Client: A phenylalanine in one of the target's loops stands out at this site. What protein is it part of?

Consultant: A RelE/ParE family toxin from a type II toxin-antitoxin system, possibly just one domain. All structures and binding outcomes here are predictions, with no affinity measurements behind them.

Client: The target sequence is: MVWKSKNVRIIFKDDAKISYKRLNAIVKDQKSKNTNKSFEISLLNSIEQKISILKTNPFYGDNISKKIIPEKYDVSNLWRMEITGYWRMLYAIEGTDIEIICFILDILDHDSYNKIFRYRKR

The starting nanobody, numbered sequentially along its chain, is: QVQLQESGGGLVQAGGSLRLSCAASGTTSRITETGWYRQAPGKERELVAGITILGITWYADSVKSRFTISRDNAKNTVYLQMNSLKPEDTAVYYCAAETGGPDPEEYWGQGTQVTVSS

Predicted starting complex, target first:
């Protein structure tokens, strides 16, 4: 996928990688038992849709002010996309002359998101 | 509400240089990218260069190595340094800014004329 003549790569890091793998496993198990409708299936589908969007526009998400970026992420920029069920996907962008990398840092439910952002930089 | 004001256009001899400025005012915090576009008489408007709030840039092939886009975050201003100008660079140059998010907003300046004489 290309944005402004630059290849776009998506990389799941740390917590997001674990969450994504776990969600995929749950959905795979549900489908193997003939469950074709569930919150987890809807959530995974929403994540995949947003990933497809990021591949065509890395700047699609809401920019989080640098002043309120939680220290746990250790990044200089942070972006947020809403996904189904009031979940949030957090990512950071790194760019070079030839490519953009979107690092998916966390995939959070509503309560976890609010807790993390209330804690930041008091 | 974002307002964009271009400046720096004018008449210049071929081989010369100009620097265009695009000053943004209003509610600029949601802007994620700013670009320069140009339109010559009888031609379609075309991208010249763009820059993100992270400093990531892109250029049309016709201007690579001659034009440089940059930003001054403190002044909310984006610049286009145009070197080695050619008569075919003659056009009205427009600044455009776009917000991020799922419902992006697009803002345009009024344009500034650049004329490059032989």
């Amino acid at each position: 996928m290309v944005w402004k003549s630059k290849n776009v790569r998506i990389i799941f890091k740390d917590d997001a990688k674990i969450s994504y793998k776990r969600l995929n496993a749950i959905v795979k198990d549900q489908k193997s038992k003939n469950t074709n409708k569930s919150f987890e299936i809807s959530l995974l589908n929403s994540i995949e849709q947003k990933i497809s969007i990021l591949k065509t526009n890395p700047f699609y998400g809401d920019n989080i002010s640098k002043k309120i970026i939680p220290e746990k992420y250790d990044v200089s920029n942070l972006w947020r996309m809403e996904i189904t069920g009031y979940w949030r996907m957090l990512y950071a962008i790194e760019g070079t002359d030839i490519e953009i990398i979107c690092f998916i840092l966390d995939i959070l439910d509503h309560d976890s998101y609010n807790k993390i952002f209330r804690y930041r930089k008091r | 509400q974002v307002q964009l004001q271009e400046s720096g256009g004018g008449l210049v001899q071929a081989g010369g240089s100009l620097r265009l400025s695009c000053a943004a005012s209003g509610t600029t915090s949601r802007i994620t990218e700013t670009g320069w576009y140009r339109q010559a008489p009888g031609k379609e408007r075309e991208l010249v260069a763009g820059i993100t709030i992270l400093g990531i840039t892109w250029y049309a092939d016709s201007v690579k190595s001659r034009f440089t886009i940059s930003r001054d975050n403190a002044k909310n201003t984006v610049y286009l340094q145009m070197n080695s100008l050619k008569p075919e660079d003659t056009a009205v140059y427009y600044c455009a800014a776009e917000t991020g998010g799922p419902d992006p907003e697009e803002y345009w300046g009024q344009g500034t004329q650049v004329t490059v004489s032989s």

Where does it sit?

Consultant: Its CDR1 and CDR2 meet that phenylalanine, the target's F59. CDR2 also reaches the target's W3, K4, K6, W79 and I93, while CDR3 lies against Y60. Each round is compared with the template, the best design so far.

Client: The first round is L54M/P102G. What do those binder residues touch?

Consultant: L54 in CDR2 rests on the target's F59, N77 and I93, and P102 in CDR3 on Y60. Predicted affinity falls, and no reliable pose emerges. Both replacements add flexibility, which may unsettle the fit, but either could be responsible.

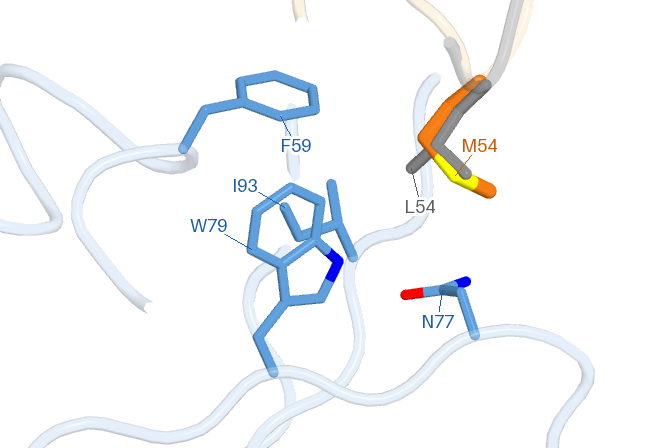
L54M near the target's F59, N77, W79 and I93, with the old side chain gray, the new one orange and target residues blue. Dashes in these pictures mark polar contacts in a single prediction; the discussion ignores those that don't recur across predictions.

Client: What about G50Y?

Consultant: G50 in CDR2 has no lasting contact with the target. Predicted binding is improved, and this becomes the template. Y50 lies against the target's W3 and K4 and hydrogen-bonds to the K4 backbone. The binder's E33 now packs against both residues too, while its W58 shifts from them to S5. Tyrosine probably fills vacant space while anchoring itself with its hydroxyl.

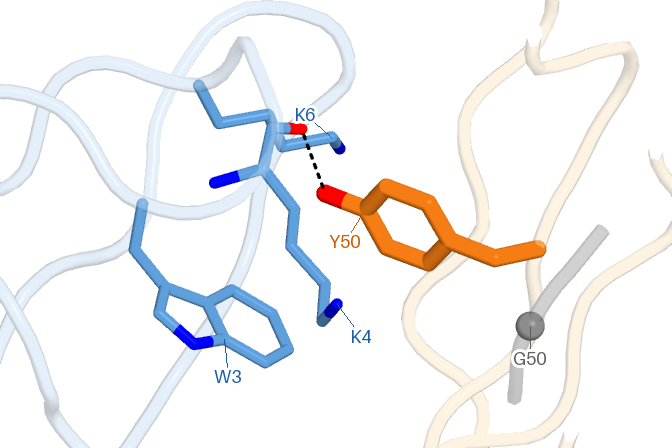
G50Y with the target's W3, K4 and K6.

Client: And T32S/L54Q?

Consultant: T32 in CDR1 touches the target's F59, and L54 touches F59, N77 and I93. Predicted binding is much weaker. S32 keeps F59, Q54 keeps F59 and I93 but loses N77, and the binder's I56 picks up E94. A polar amide may suit this greasy patch poorly, though threonine's lost methyl could also matter.

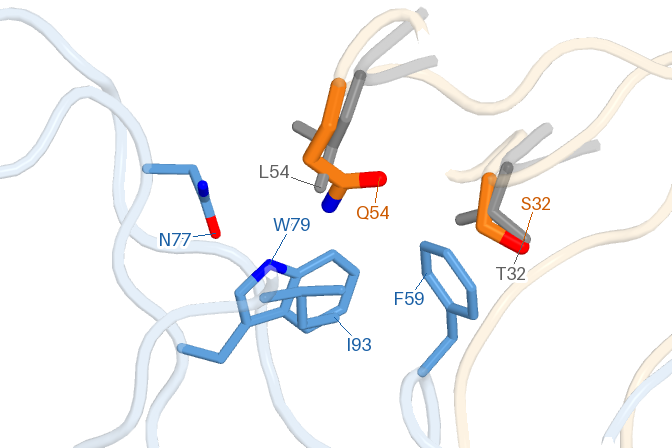
T32S/L54Q with the target's F59, N77, W79 and I93.

Client: How does E33L/Y50R fare?

Consultant: Both residues lean on the target's W3 and K4, with E33 in CDR1 forming a salt bridge to K4 and Y50 bonding to its backbone. The pair is predicted to be severely damaging, and the model cannot place the binder with confidence. Removing an acid and adding arginine beside a lysine could cause repulsion, and the tyrosine ring is gone as well.

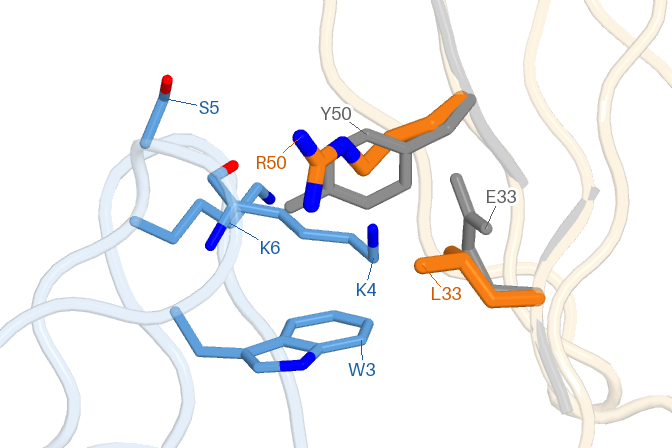
E33L/Y50R laid onto the template's pose, with the target's W3, K4, S5 and K6.

Client: What happens with L54F/P102G?

Consultant: L54 still sits on the target's F59, N77 and I93, and P102 on Y60. This variant is far less likely to bind, by the model, and has no dependable pose. Phenylalanine may crowd the site, but P102G is shared with the first round and could account for much of both losses.

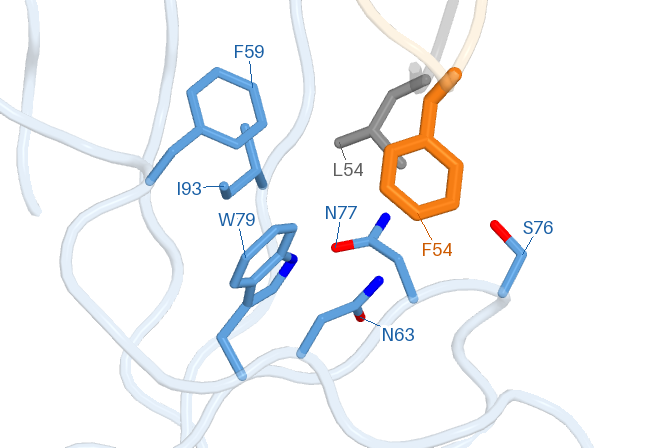
L54F laid onto the template's pose, near the target's F59, N77, W79 and I93.

Client: And Y50L alone?

Consultant: Y50 covers the target's W3 and K4 and bonds to the K4 backbone. Predicted affinity falls sharply, leaving the pose uncertain. Hydrophobic bulk is apparently not enough here: leucine takes up room that glycine leaves free, yet offers neither tyrosine's flat ring nor its hydrogen bond.

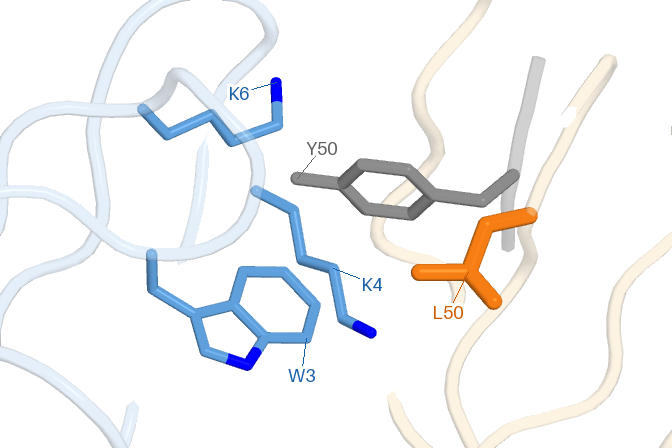
Y50L with the target's W3, K4 and K6.

Client: What does I53M/G101W do?

Consultant: I53 in CDR2 touches the target's W79, while the backbone of G101 in CDR3 hydrogen-bonds to N57 and to the F59 backbone. Predicted binding is greatly reduced, with no trustworthy pose. Methionine may fit W79 less snugly, or tryptophan may disturb CDR3 in this template; the two cannot be separated.

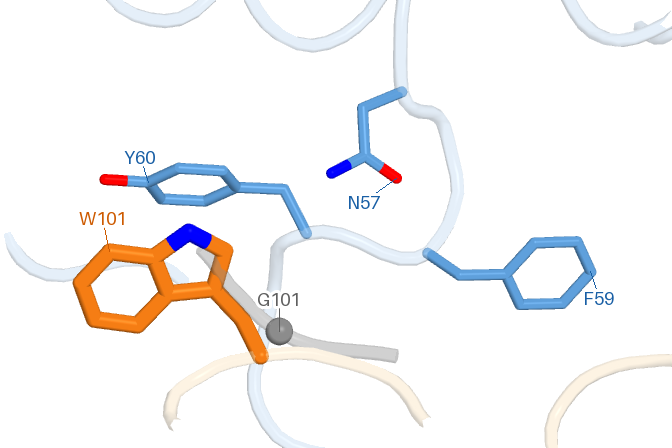
G101W laid onto the template's pose, with the target's N57, F59 and Y60.

Client: How about G101L/P102I?

Consultant: G101 makes those backbone bonds to the target's N57 and F59, and P102 rests against Y60. Predicted binding is far weaker, and the binder finds no convincing position. Replacing a glycine and its neighbouring proline together could reshape the CDR3 turn.

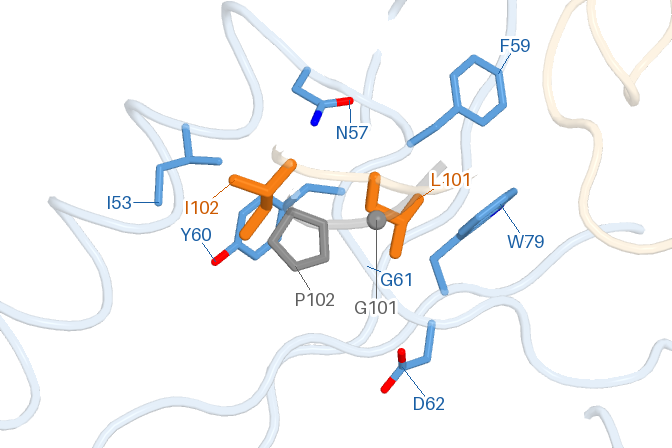
G101L/P102I laid onto the template's pose, near the target's N57, F59, Y60 and D62.

Client: What about E33F/P104Y?

Consultant: E33 packs against the target's W3 and K4 and forms a salt bridge with K4; P104 in CDR3 only grazes N57. Predicted affinity rises, so both edits enter the template. F33 keeps the packing without the salt bridge, and Y104 finds no stable partner. The binder's T32 gains W79, its I53 gains F59, and G101 gives up N57 and bonds to the Y60 backbone. A ring may suit the tryptophan and the lysine's hydrocarbon stem better than an acid does, although neither edit is tested alone.

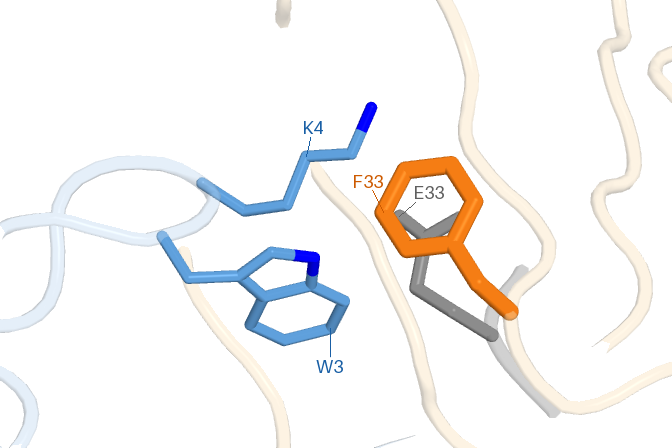
E33F with the target's W3 and K4.

Client: And L54I/G55D?

Consultant: L54 contacts the target's F59, N77 and I93, while its CDR2 neighbour G55 has no regular partner. The pair is predicted to be advantageous and is carried forward. I54 meets the same residues, and D55 makes no consistent contact, so the contacts don't explain the gain. A subtler fit or a steadier loop is possible.

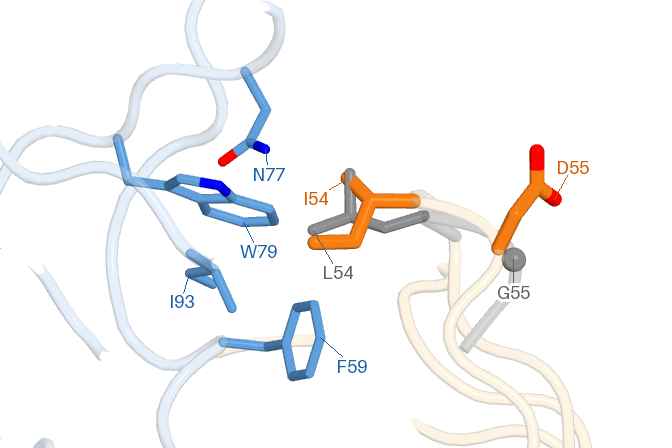
L54I/G55D with the target's F59, N77, W79 and I93.

Client: How does F33M/Y50S come out?

Consultant: F33 and Y50 both lie on the target's W3 and K4, and Y50 bonds to the K4 backbone. Predicted affinity falls steeply. M33 retains only K4, S50 has no lasting contact, and the binder's W58 loses S5 and K6. Removing both rings seems to loosen this whole edge of the interface.

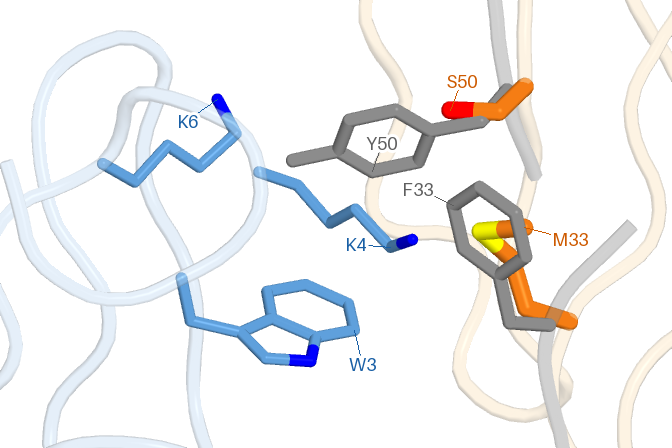
F33M/Y50S with the target's W3, K4 and K6.

Client: What of I53W/W58E?

Consultant: I53 sits against the target's F59 and W79, and W58 in CDR2 against S5 and K6. By the model, the result is much less likely to bind. W53 reaches N63, N77 and W79 but leaves F59, and E58 touches K6 without forming a salt bridge. New contacts from the binder's I56 to I100 and G101 to the F59 backbone don't compensate. Position 53 may be overfilled, or the broad ring at 58 may be missed.

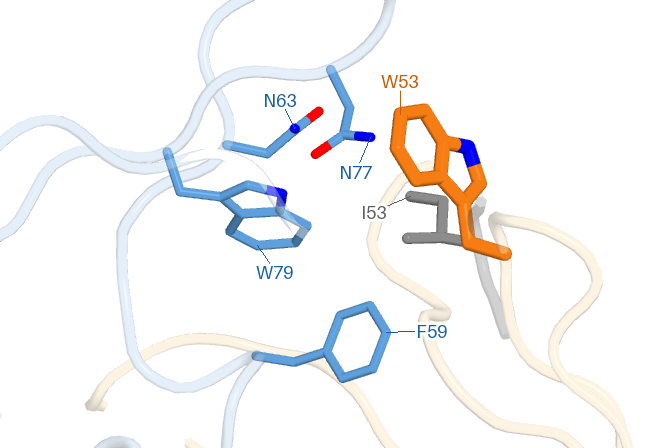
I53W with the target's F59, N63, N77 and W79.

Client: And G101F/E105R?

Consultant: G101 shares a backbone hydrogen bond with the target's Y60, and E105 in CDR3 has no steady partner. Predicted binding is stronger, making this the template. F101 packs against D62, while R105 stays without a lasting contact. The binder's Y104 takes over from P102 on Y60 and bonds to its backbone. CDR3 appears to resettle, and either edit could drive that. Position 101 can therefore hold a large residue, so its earlier losses may reflect the partner edits, the particular side chains or the older template.

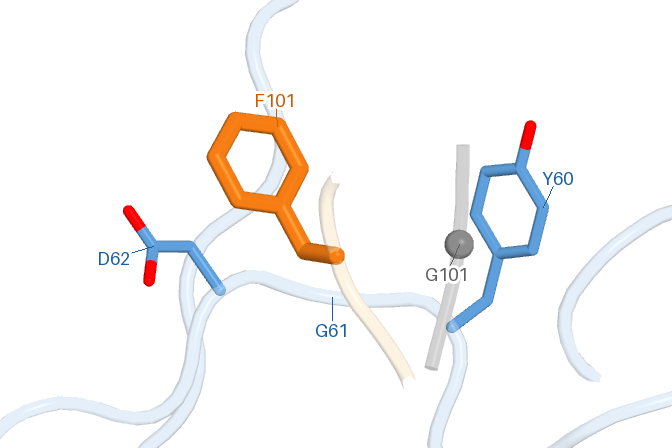
G101F with the target's Y60, G61 and D62.

Client: What happens with T52Y/G100S?

Consultant: T52 in CDR2 touches the target's W3 and F59, and G100 in CDR3 just brushes F59. The edits are predicted to be strongly damaging. Y52 contacts F59 and I100, S100 bonds to the backbone of F59 and Y60, and the binder's R30 forms a salt bridge with D62. But positions 33, 50 and 52 all lose W3. The larger residue at 52 may pry them away, at a cost the new polar contacts cannot repay.

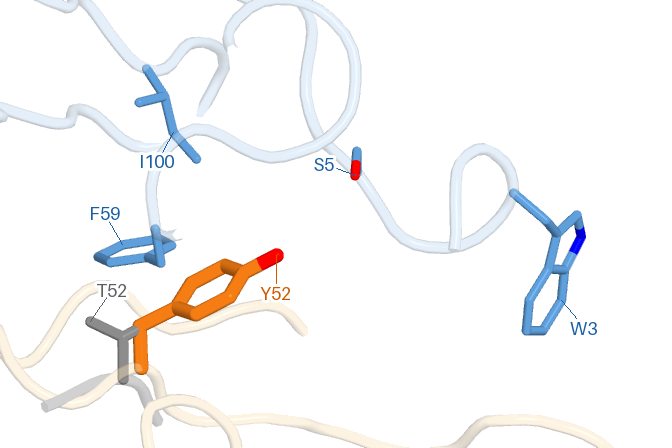
T52Y with the target's W3, S5, F59 and I100.

Client: How about F33Y/I56V?

Consultant: F33 rests on the target's W3 and K4, and I56 in CDR2 on K6 and G95. Predicted binding is essentially unchanged, so the template stays. Both replacements keep the same partners, suggesting room for a hydroxyl at 33 and a slightly shorter side chain at 56.

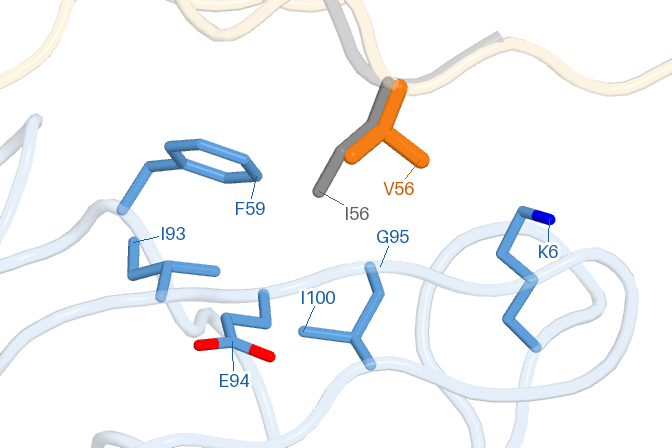
I56V near the target's K6, G95 and I100.

Client: And Y104W?

Consultant: Y104 lies against the target's Y60 and hydrogen-bonds to its backbone. The edit is predicted to be tolerated, with no clear gain, and tyrosine stays. W104 makes the same contacts, probably because it also combines an aromatic face with a hydrogen-bond donor.

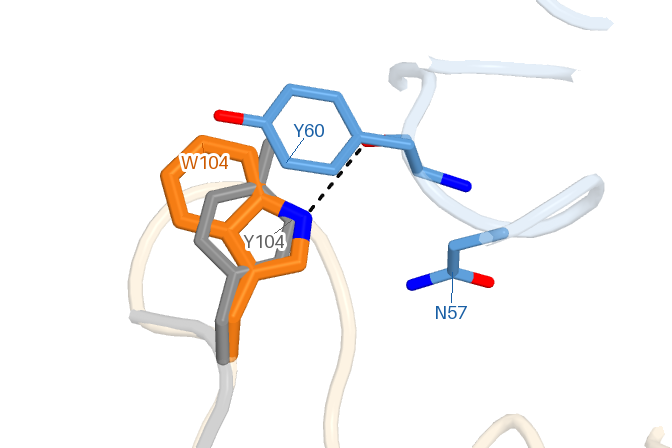
Y104W with the target's N57 and Y60.

Client: Which design is best overall?

Consultant: The template carrying E33F/G50Y/L54I/G55D/G101F/P104Y/E105R. Its predicted binding is far stronger than the starting design's, and its modelled interface is confident.

Its sequence is: QVQLQESGGGLVQAGGSLRLSCAASGTTSRITFTGWYRQAPGKERELVAYITIIDITWYADSVKSRFTISRDNAKNTVYLQMNSLKPEDTAVYYCAAETGFPDYREYWGQGTQVTVSS

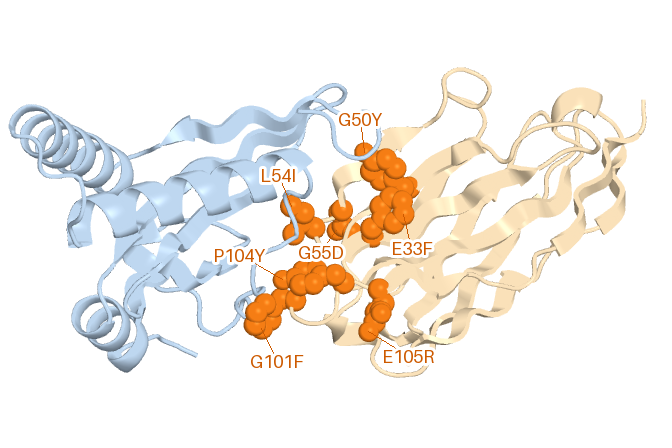
The whole final complex, with the target pale blue, the binder pale orange and side chains that differ from the start as orange spheres.

Client: So what does this target want from a binder?

Consultant: The predictions favor aromatic cover for the target's W3 and K4: tyrosine at binder position 50, the one gain traced to a single edit, and phenylalanine or tyrosine at 33. The binder's E98 supplies a salt bridge to K4 in the final design.

Around the target's F59, W79 and I93, they favor compact, branched side chains, namely the binder's T32, T52, I53 and I54. Along the target's K6, isoleucine or valine serves at 56, beside a backbone bond from T57 and packing from W58. In CDR3, F101 meets the target's D62, and a ring with a hydrogen-bond donor at 104 suits Y60.

They argue against losing the ring at 50 or the hold on W3. More tentatively, since these edits come in pairs, avoid large rings at 52 to 54, a polar residue at 54, and replacing W58 or P102.